Nanobody design against an ANTAR domain-containing protein

This site on an ANTAR domain-containing protein posed a mixed chemical problem. An acidic loop with exposed backbone groups lay beside helices bearing both hydrocarbon and polar side chains, so a binder had to cover greasy surface while accommodating the charges around it. Every structure and binding effect described here was predicted by computer, and none was measured.

Target sequence: MTADAGPQSVLIVSGNEKGADFIREILPKSEFYPVTAVGNAGEAKRILVQNVFDIVIVNTPLPDEFGTEFAIGLSDETYTGILLLVKSELFEQVVYAAEPYGILTASKPIPRQALYRIVKLSAATRRRLQRLERRNESLKEKMNEIRIVNRAKWILIRERGMDEEEAHRYIEKTAMDTRSARKEIAEEIIRTYGRERS

Starting nanobody (VHH): EVQLQASGGGLVQAGGSLRLSCAASRSISRFFLMGWYRQAPGKQRELVASILGSGTTDYPDSVKGRFAISRDNAENTVYLQMNSLKPEDTAVYYCNTVALKGREFWGQGTQVTVSS

This is the structural model for those sequences.
């Protein structure tokens, strides 16, 4: 893992001030700065016209929409790391909707360490996508691999209590040990854990 | 391409009740979340009720205990029962649904006016 770039910028989109404060408290300034909060999807869209953020955290529901359409639209336009926070009752349906777009989803209430870990995953994903853009490689193939690997990492974090670094090393080591591509290992993880929830 | 038709608004005196209806052009069983939002003049739109397919409901404190959301799959309709209405509840009310693929659909608004 590298921290080659400076702190990652974060946009928090939340109609709930206490929710925004909770998220802000989890994000140490040494790793995440600046951290900006807006109260709804409309304000988020406006600030994103003139500002670039490494990570956008959407605390659903938003006052002016639920928030899935905002997140999906943003994923189509940028490689920004996107995290949806949803009530546990909605988690599976939101994952189903958001997963094809590489949007990470976490259920509320979420323990501080789990939230920190998934935000770190989002930051790692963005840094990897930025490096691929700079190297001018086929974005389609690399993005698909990254989306699949990140889904597997999230499953490991959610199901086995790993942090991002542990999930990353697990996939790398397993791929190395089996002489397989990371994508193949990630697909196996997804089949193992993801199909249980249909 | 889902159409939502909101109706049931009108003028009511403070303390009164209204029932809003939102009829969908498609089976509402395909939506995992449905809700009602309102927008008063000069204010930001806000969520006032939501219901999952399971029947679990949620409300902000400003309307909790006064508003009740329900759904009728046979009629493809979502309802908002509004009791003990206050002048502060005056707004255009919109229904919203979230489909399984994450698209959100909105109805045309219906005006609710609460006189003192």
């Amino acid at each position: 893992m590298t921290a080659d770039a400076g702190p990652q910028s974060v946009l928090i989109v939340s109609g709930n001030e206490k929710g925004a404060d909770f998220i802000r408290e989890i994000l140490p300034k040494s790793e995440f700065y600046p951290v900006t909060a807006v109260g709804n999807a409309g304000e988020a869209k406006r600030i994103l016209v003139q500002n670039v953020f490494d990570i956008v955290i959407v605390n659903t529901p938003l006052p002016d929409e639920f928030g899935t359409e905002f997140a999906i639209g943003l994923s189509d336009e940028t490689y920004t790391g996107i995290l949806l926070l949803v009530k546990s009752e909605l988690f599976e349906q939101v994952v189903y909707a958001a997963e094809p777009y590489g949007i990470l989803t976490a259920s509320k209430p979420i323990p501080r360490q789990a939230l920190y870990r998934i935000v770190k995953l989002s930051a790692a994903t963005r840094r990897r996508l930025q490096r691929l853009e700079r190297r001018n490689e086929s974005l389609k193939e690399k993005m698909n691999e990254i989306r699949i690997v990140n889904r597997a990492k999230w499953i490991l974090i959610r199901e086995r209590g790993m942090d991002e670094e542990e999930a990353h090393r697990y996939i790398e080591k397993t791929a190395m040990d089996t002489r397989s591509a990371r994508k193949e290992i990630a697909e196996e993880i997804i089949r193992t854990y993801g199909r249980e929830r249909s | 391409e889902v159409q939502l038709q909101a109706s049931g608004g009108g003028l009511v005196q403070a303390g009164g009740s209204l029932r809003l209806s939102c009829a969908a052009s498609r089976s509402i069983s395909r939506f995992f979340l449905m809700g009602w939002y309102r927008q008063a003049p000069g204010k930001q739109r806000e969520l006032v009720a939501s219901i999952l397919g399971s029947g679990t409901t949620d409300y902000p404190d400003s309307v909790k205990g006064r508003f009740a959301i329900s759904r009728d799959n046979a009629e493809n309709t979502v309802y908002l029962q509004m009791n003990s209405l206050k002048p502060e509840d005056t707004a255009v009310y919109y229904c919203n649904t979230v489909a399984l693929k994450g698209r959100e659909f909105w109805g045309q608004g219906t005006q609710v006016t609460v006189s003192s």

Residues are numbered sequentially along each chain, not by an antibody scheme. In the starting model, the binder's framework lay along the target's P61 to F66 loop, with CDR3 meeting F66 to E69. CDR1 and CDR2 faced the target's K87 and the helix carrying E89, L90, Q93 and V94. Each step made one swap in the working design, meaning the best design up to that point.

Step 1. The swap F32Y added a hydroxyl to a CDR1 ring that rested against the target's L90, Q93 and V94. The modelled interface deteriorated sharply, and F32 stayed. No reliable pose emerged, so the variant's contacts were unknown. A hydroxyl is costly to bury without a hydrogen-bond partner, and this largely nonpolar patch may have offered neither a partner nor room.

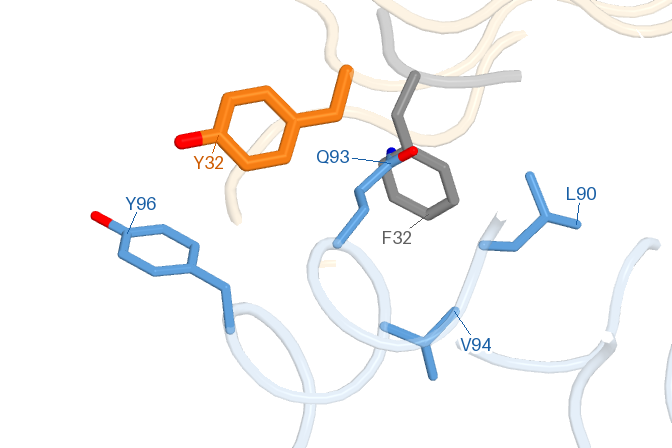
F32Y near the target's L90, Q93, V94 and Y96, with the old side chain in gray, the new one in orange and target residues in blue. Dashes in these pictures mark polar contacts in a single prediction; only those that persist from model to model count as bonds in the text.

Step 2. In CDR2, D58S replaced an aspartate that formed a salt bridge with the target's K87. This was predicted to impair binding severely and was dropped. The model could not place the variant with confidence. Serine is polar but shorter and uncharged, so the lost charge pair was a plausible cause.

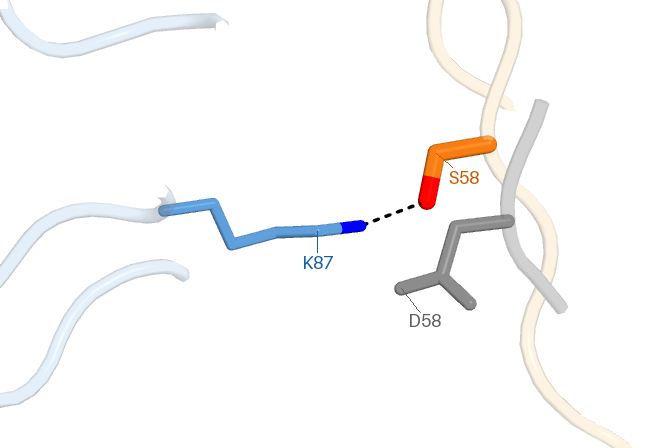
D58S and the target's K87.

Step 3. D58A put a methyl group in place of the same binder aspartate, the partner of the target's K87. It came out far behind in the prediction, and the working design kept D58. Again there was no dependable pose. With serine and alanine faring alike, the carboxylate itself seemed to matter at this stage.

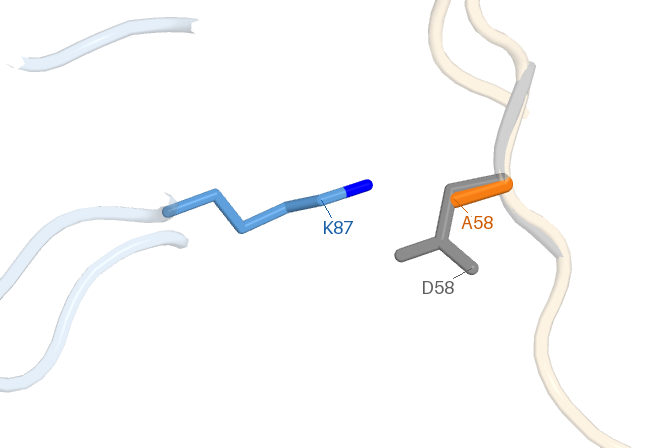
D58A beside the target's K87, with the variant overlaid on the earlier design's pose.

Step 4. L52T put a smaller, partly polar side chain into CDR2, where leucine had lain against the target's E89 and L90. The modelled interface improved, and T52 entered the working design. Threonine kept the contact with L90 but not with E89, and elsewhere the binder's Q44 lost its hydrogen bond to the target's N40. Those losses did not explain the gain. Possibly a compact side chain with a hydroxyl was an easier neighbor for the charged glutamate than leucine had been.

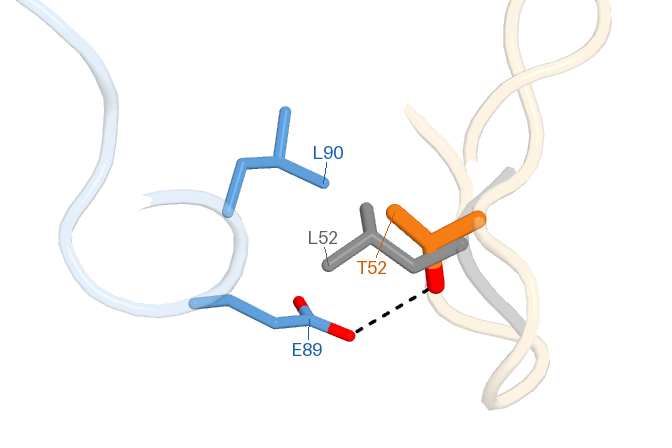
L52T with the target's E89 and L90.

Step 5. E104N changed a CDR3 glutamate that hydrogen-bonded to the target's backbone at F66, G67, T68 and E69. It also leaned on F66 and E69 and sat near the like charge of the target's E65. By the model, the variant was much less likely to bind, and E104 was retained. No credible pose was found. A carboxylate is well suited to gathering a run of backbone NH groups, and the shorter, neutral asparagine probably could not do the same. Any relief of repulsion from E65 appeared too small to compensate.

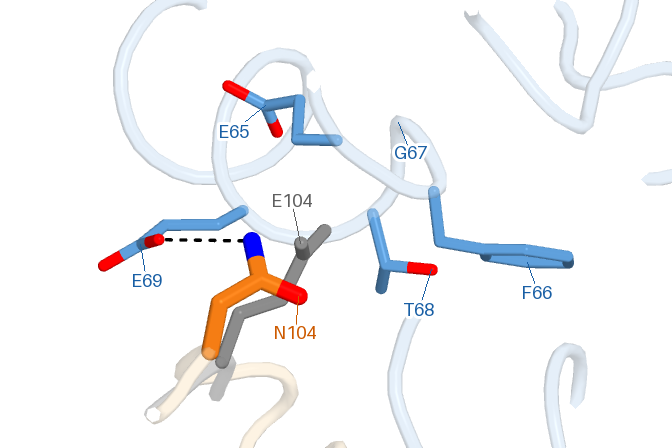
E104N alongside the target's E65, F66, G67, T68 and E69.

Step 6. L33G removed a CDR1 side chain that touched both F66 and L90 on the target. Predicted affinity fell steeply, so the swap was set aside. The complex could not be modelled reliably. Glycine may have left a gap against these hydrophobic residues while also loosening the binder's loop.

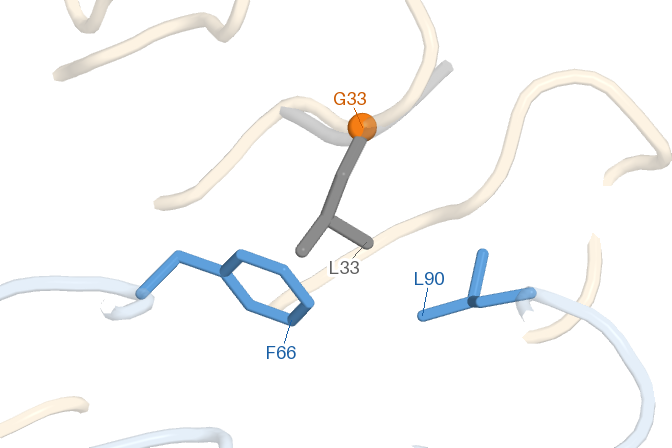
L33G near the target's F66 and L90, with the variant superimposed on the earlier design's pose.

Step 7. R103I exchanged a CDR3 arginine, which only grazed the target's E69, for a branched hydrocarbon. The modelled interface deteriorated badly, and the arginine stayed. The variant had no trustworthy pose, and so slight an original contact did not account for the result. The positive charge may have helped at a distance on this acidic surface, or arginine may have supported the shape of CDR3.

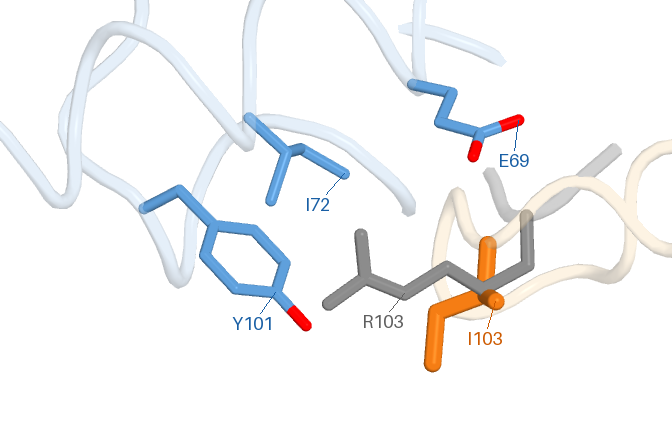
R103I with the target's E69, I72 and Y101.

Step 8. L33I replaced the binder leucine that lay against the target's F66 and L90 with its isomer. The swap was predicted to impair binding greatly and was not kept. Its placement on the target remained uncertain. Isoleucine is about as large and as greasy as leucine but branches closer to the backbone, which suggested that this position needed a particular shape as well as hydrophobic bulk.

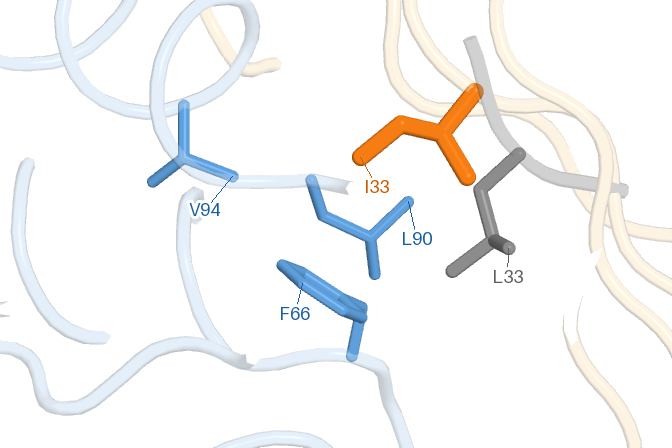
L33I among the target's F66, L90 and V94.

Step 9. L100F enlarged a CDR3 residue that made only marginal contact with the target's Q93, Y96 and A97. The prediction came out about level, and the working design kept L100. The new ring did settle against Q93 and Y96. Added contact brought no evident benefit, perhaps because this spot lay at the rim of the interface.

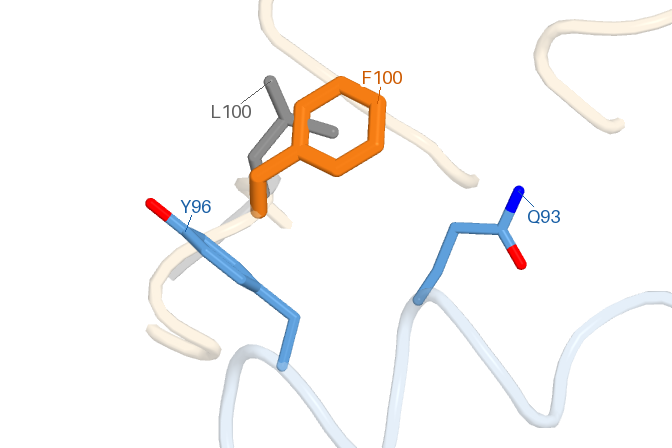
L100F with the target's Q93 and Y96.

Step 10. G102D gave an acidic side chain to a CDR3 glycine whose backbone hydrogen-bonded to the target's T68. The variant finished far behind in the prediction, leaving glycine in place. No convincing pose was obtained. Such a close backbone approach may have left no room for a side chain, and a negative charge near the target's E69 could have added repulsion. This swap could not separate the two effects.

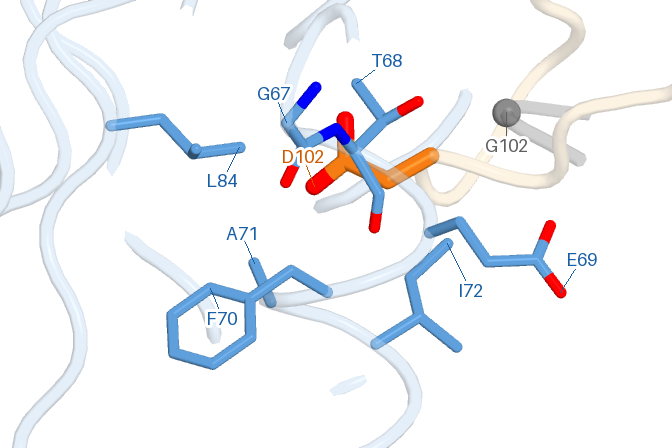
G102D near the target's G67 to I72 stretch and L84, with the variant overlaid on the earlier design's pose.

Step 11. K101R exchanged one basic residue for another in CDR3, where lysine just brushed the target's I72 and A97. Predicted affinity was essentially unchanged, and K101 remained. Arginine touched the same residues just as lightly, while the hydrogen bond from the binder's Q44 to the target's N40 reappeared. The position seemed to accept either long, positive side chain, and the restored bond brought no clear advantage.

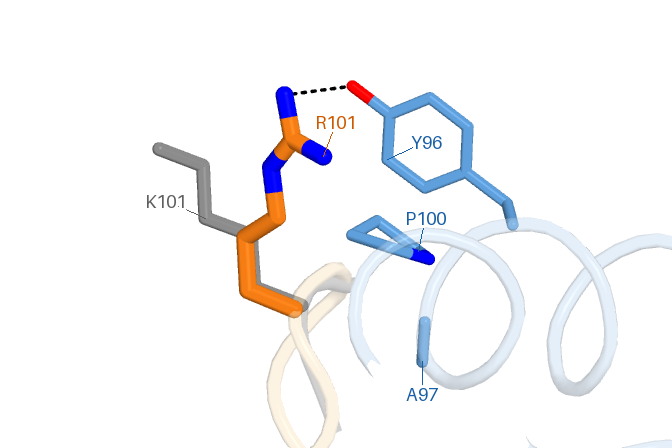
K101R near the target's Y96, A97 and P100.

Step 12. R103L put leucine in place of the binder arginine that lightly touched the target's E69. The model rated the variant far less likely to bind, and it was discarded. It gave no well-defined pose. Two differently branched hydrocarbons had now fared alike here, which pointed to the loss of arginine's charge or polar reach more than to a quirk of isoleucine.

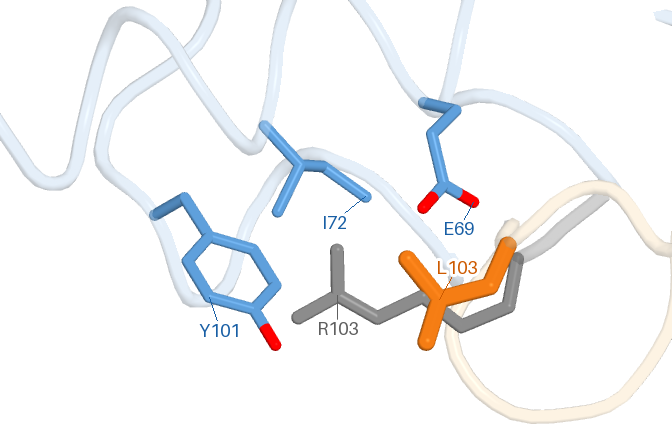
R103L near the target's E69, I72 and Y101, with the variant superimposed on the earlier design's pose.

Step 13. L33F introduced an aromatic ring at the CDR1 position where leucine met the target's F66 and L90. Predicted affinity rose markedly, and F33 joined T52 in the working design. The ring kept the contact with F66 and now lay against P61 instead of L90. The binder's Q44 also regained its hydrogen bond to the target's N40, although that bond had made no evident difference in step 11. The likelier cause was a flat ring fitting well against proline and phenylalanine. That reading also suited the other variants, since glycine offered no surface and isoleucine offered a different shape.

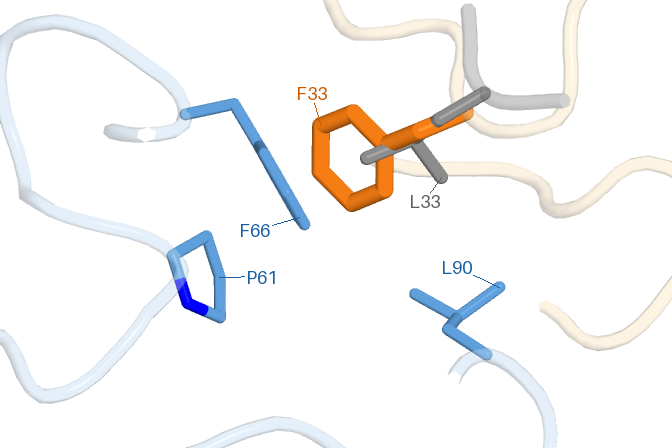
L33F with the target's P61, F66 and L90.

Step 14. L100T placed a small polar residue in CDR3 where leucine skimmed the target's Q93, Y96 and A97. The modelled interface was about as good as before, and the swap was not adopted. Threonine made the same faint contacts. With leucine, phenylalanine and threonine giving similar results, this position appeared to contribute little.

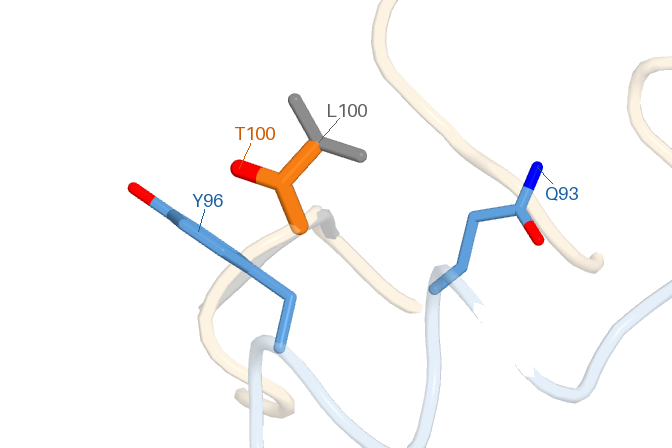
L100T beside the target's Q93 and Y96.

Step 15. T52Y put a large aromatic side chain into CDR2, where threonine by now hydrogen-bonded to the target's E89 and touched both E89 and L90. Predicted affinity fell, and T52 was kept. Tyrosine spread across the target's K87, E89 and L90, and the binder's F32 gained contact with L90, but the hydrogen bond from position 52 to E89 was gone. Since threonine had also outdone leucine, the likely preference was for a small side chain with its hydroxyl close to the backbone.

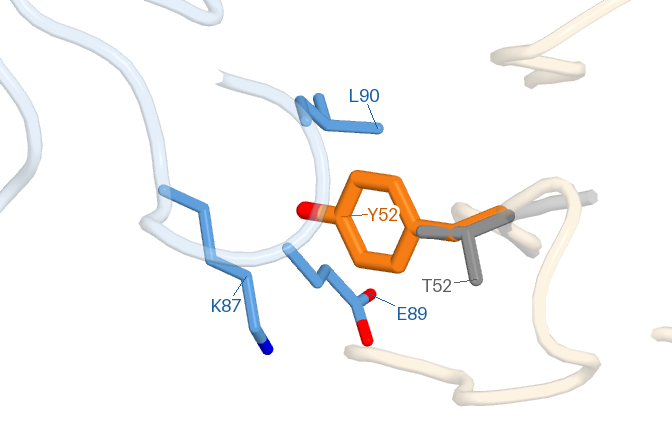
T52Y with the target's K87, E89 and L90.

The best design overall carried L52T and L33F, and it came out far ahead of the start in the prediction, with a confidently modelled interface.

Final sequence: EVQLQASGGGLVQAGGSLRLSCAASRSISRFFFMGWYRQAPGKQRELVASITGSGTTDYPDSVKGRFAISRDNAENTVYLQMNSLKPEDTAVYYCNTVALKGREFWGQGTQVTVSS

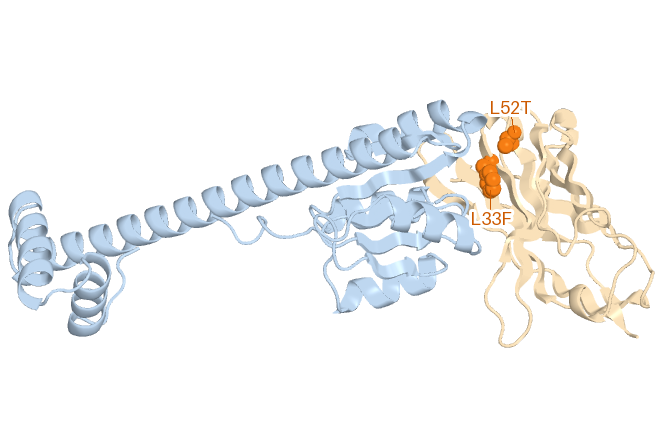
The whole final complex, with the target in pale blue, the binder in pale orange and the side chains that differ from the start as orange spheres.

The predictions favored a hydrophobic center made of binder F33 against the target's P61 and F66, and binder F32 against its F66, Q93 and V94. They also favored E104 for hydrogen bonding to the target's F66 to E69 backbone, with G102 allowing a close approach to T68. Beside the target's E89 they preferred a small hydroxyl side chain, and in the final model the binder's T52, S54 and T56 all hydrogen-bonded to that glutamate. Binder Y37, R45, L47 and W106 lined the target's P61 to E65 stretch, V98 touched its F66, and Q44 bonded to its N40 and E43, though none of these binder positions was varied.

The model also favored keeping binder R103 despite its slight contact, and D58, although the salt bridge to the target's K87 was absent from the final model. Binder position 100 tolerated varied side chains, and 101 accepted lysine or arginine. What the predictions disfavored in the binder was tyrosine at 32, glycine or isoleucine at 33, bulk at 52, small neutral residues at 58, aspartate at 102, aliphatic residues at 103 and asparagine at 104.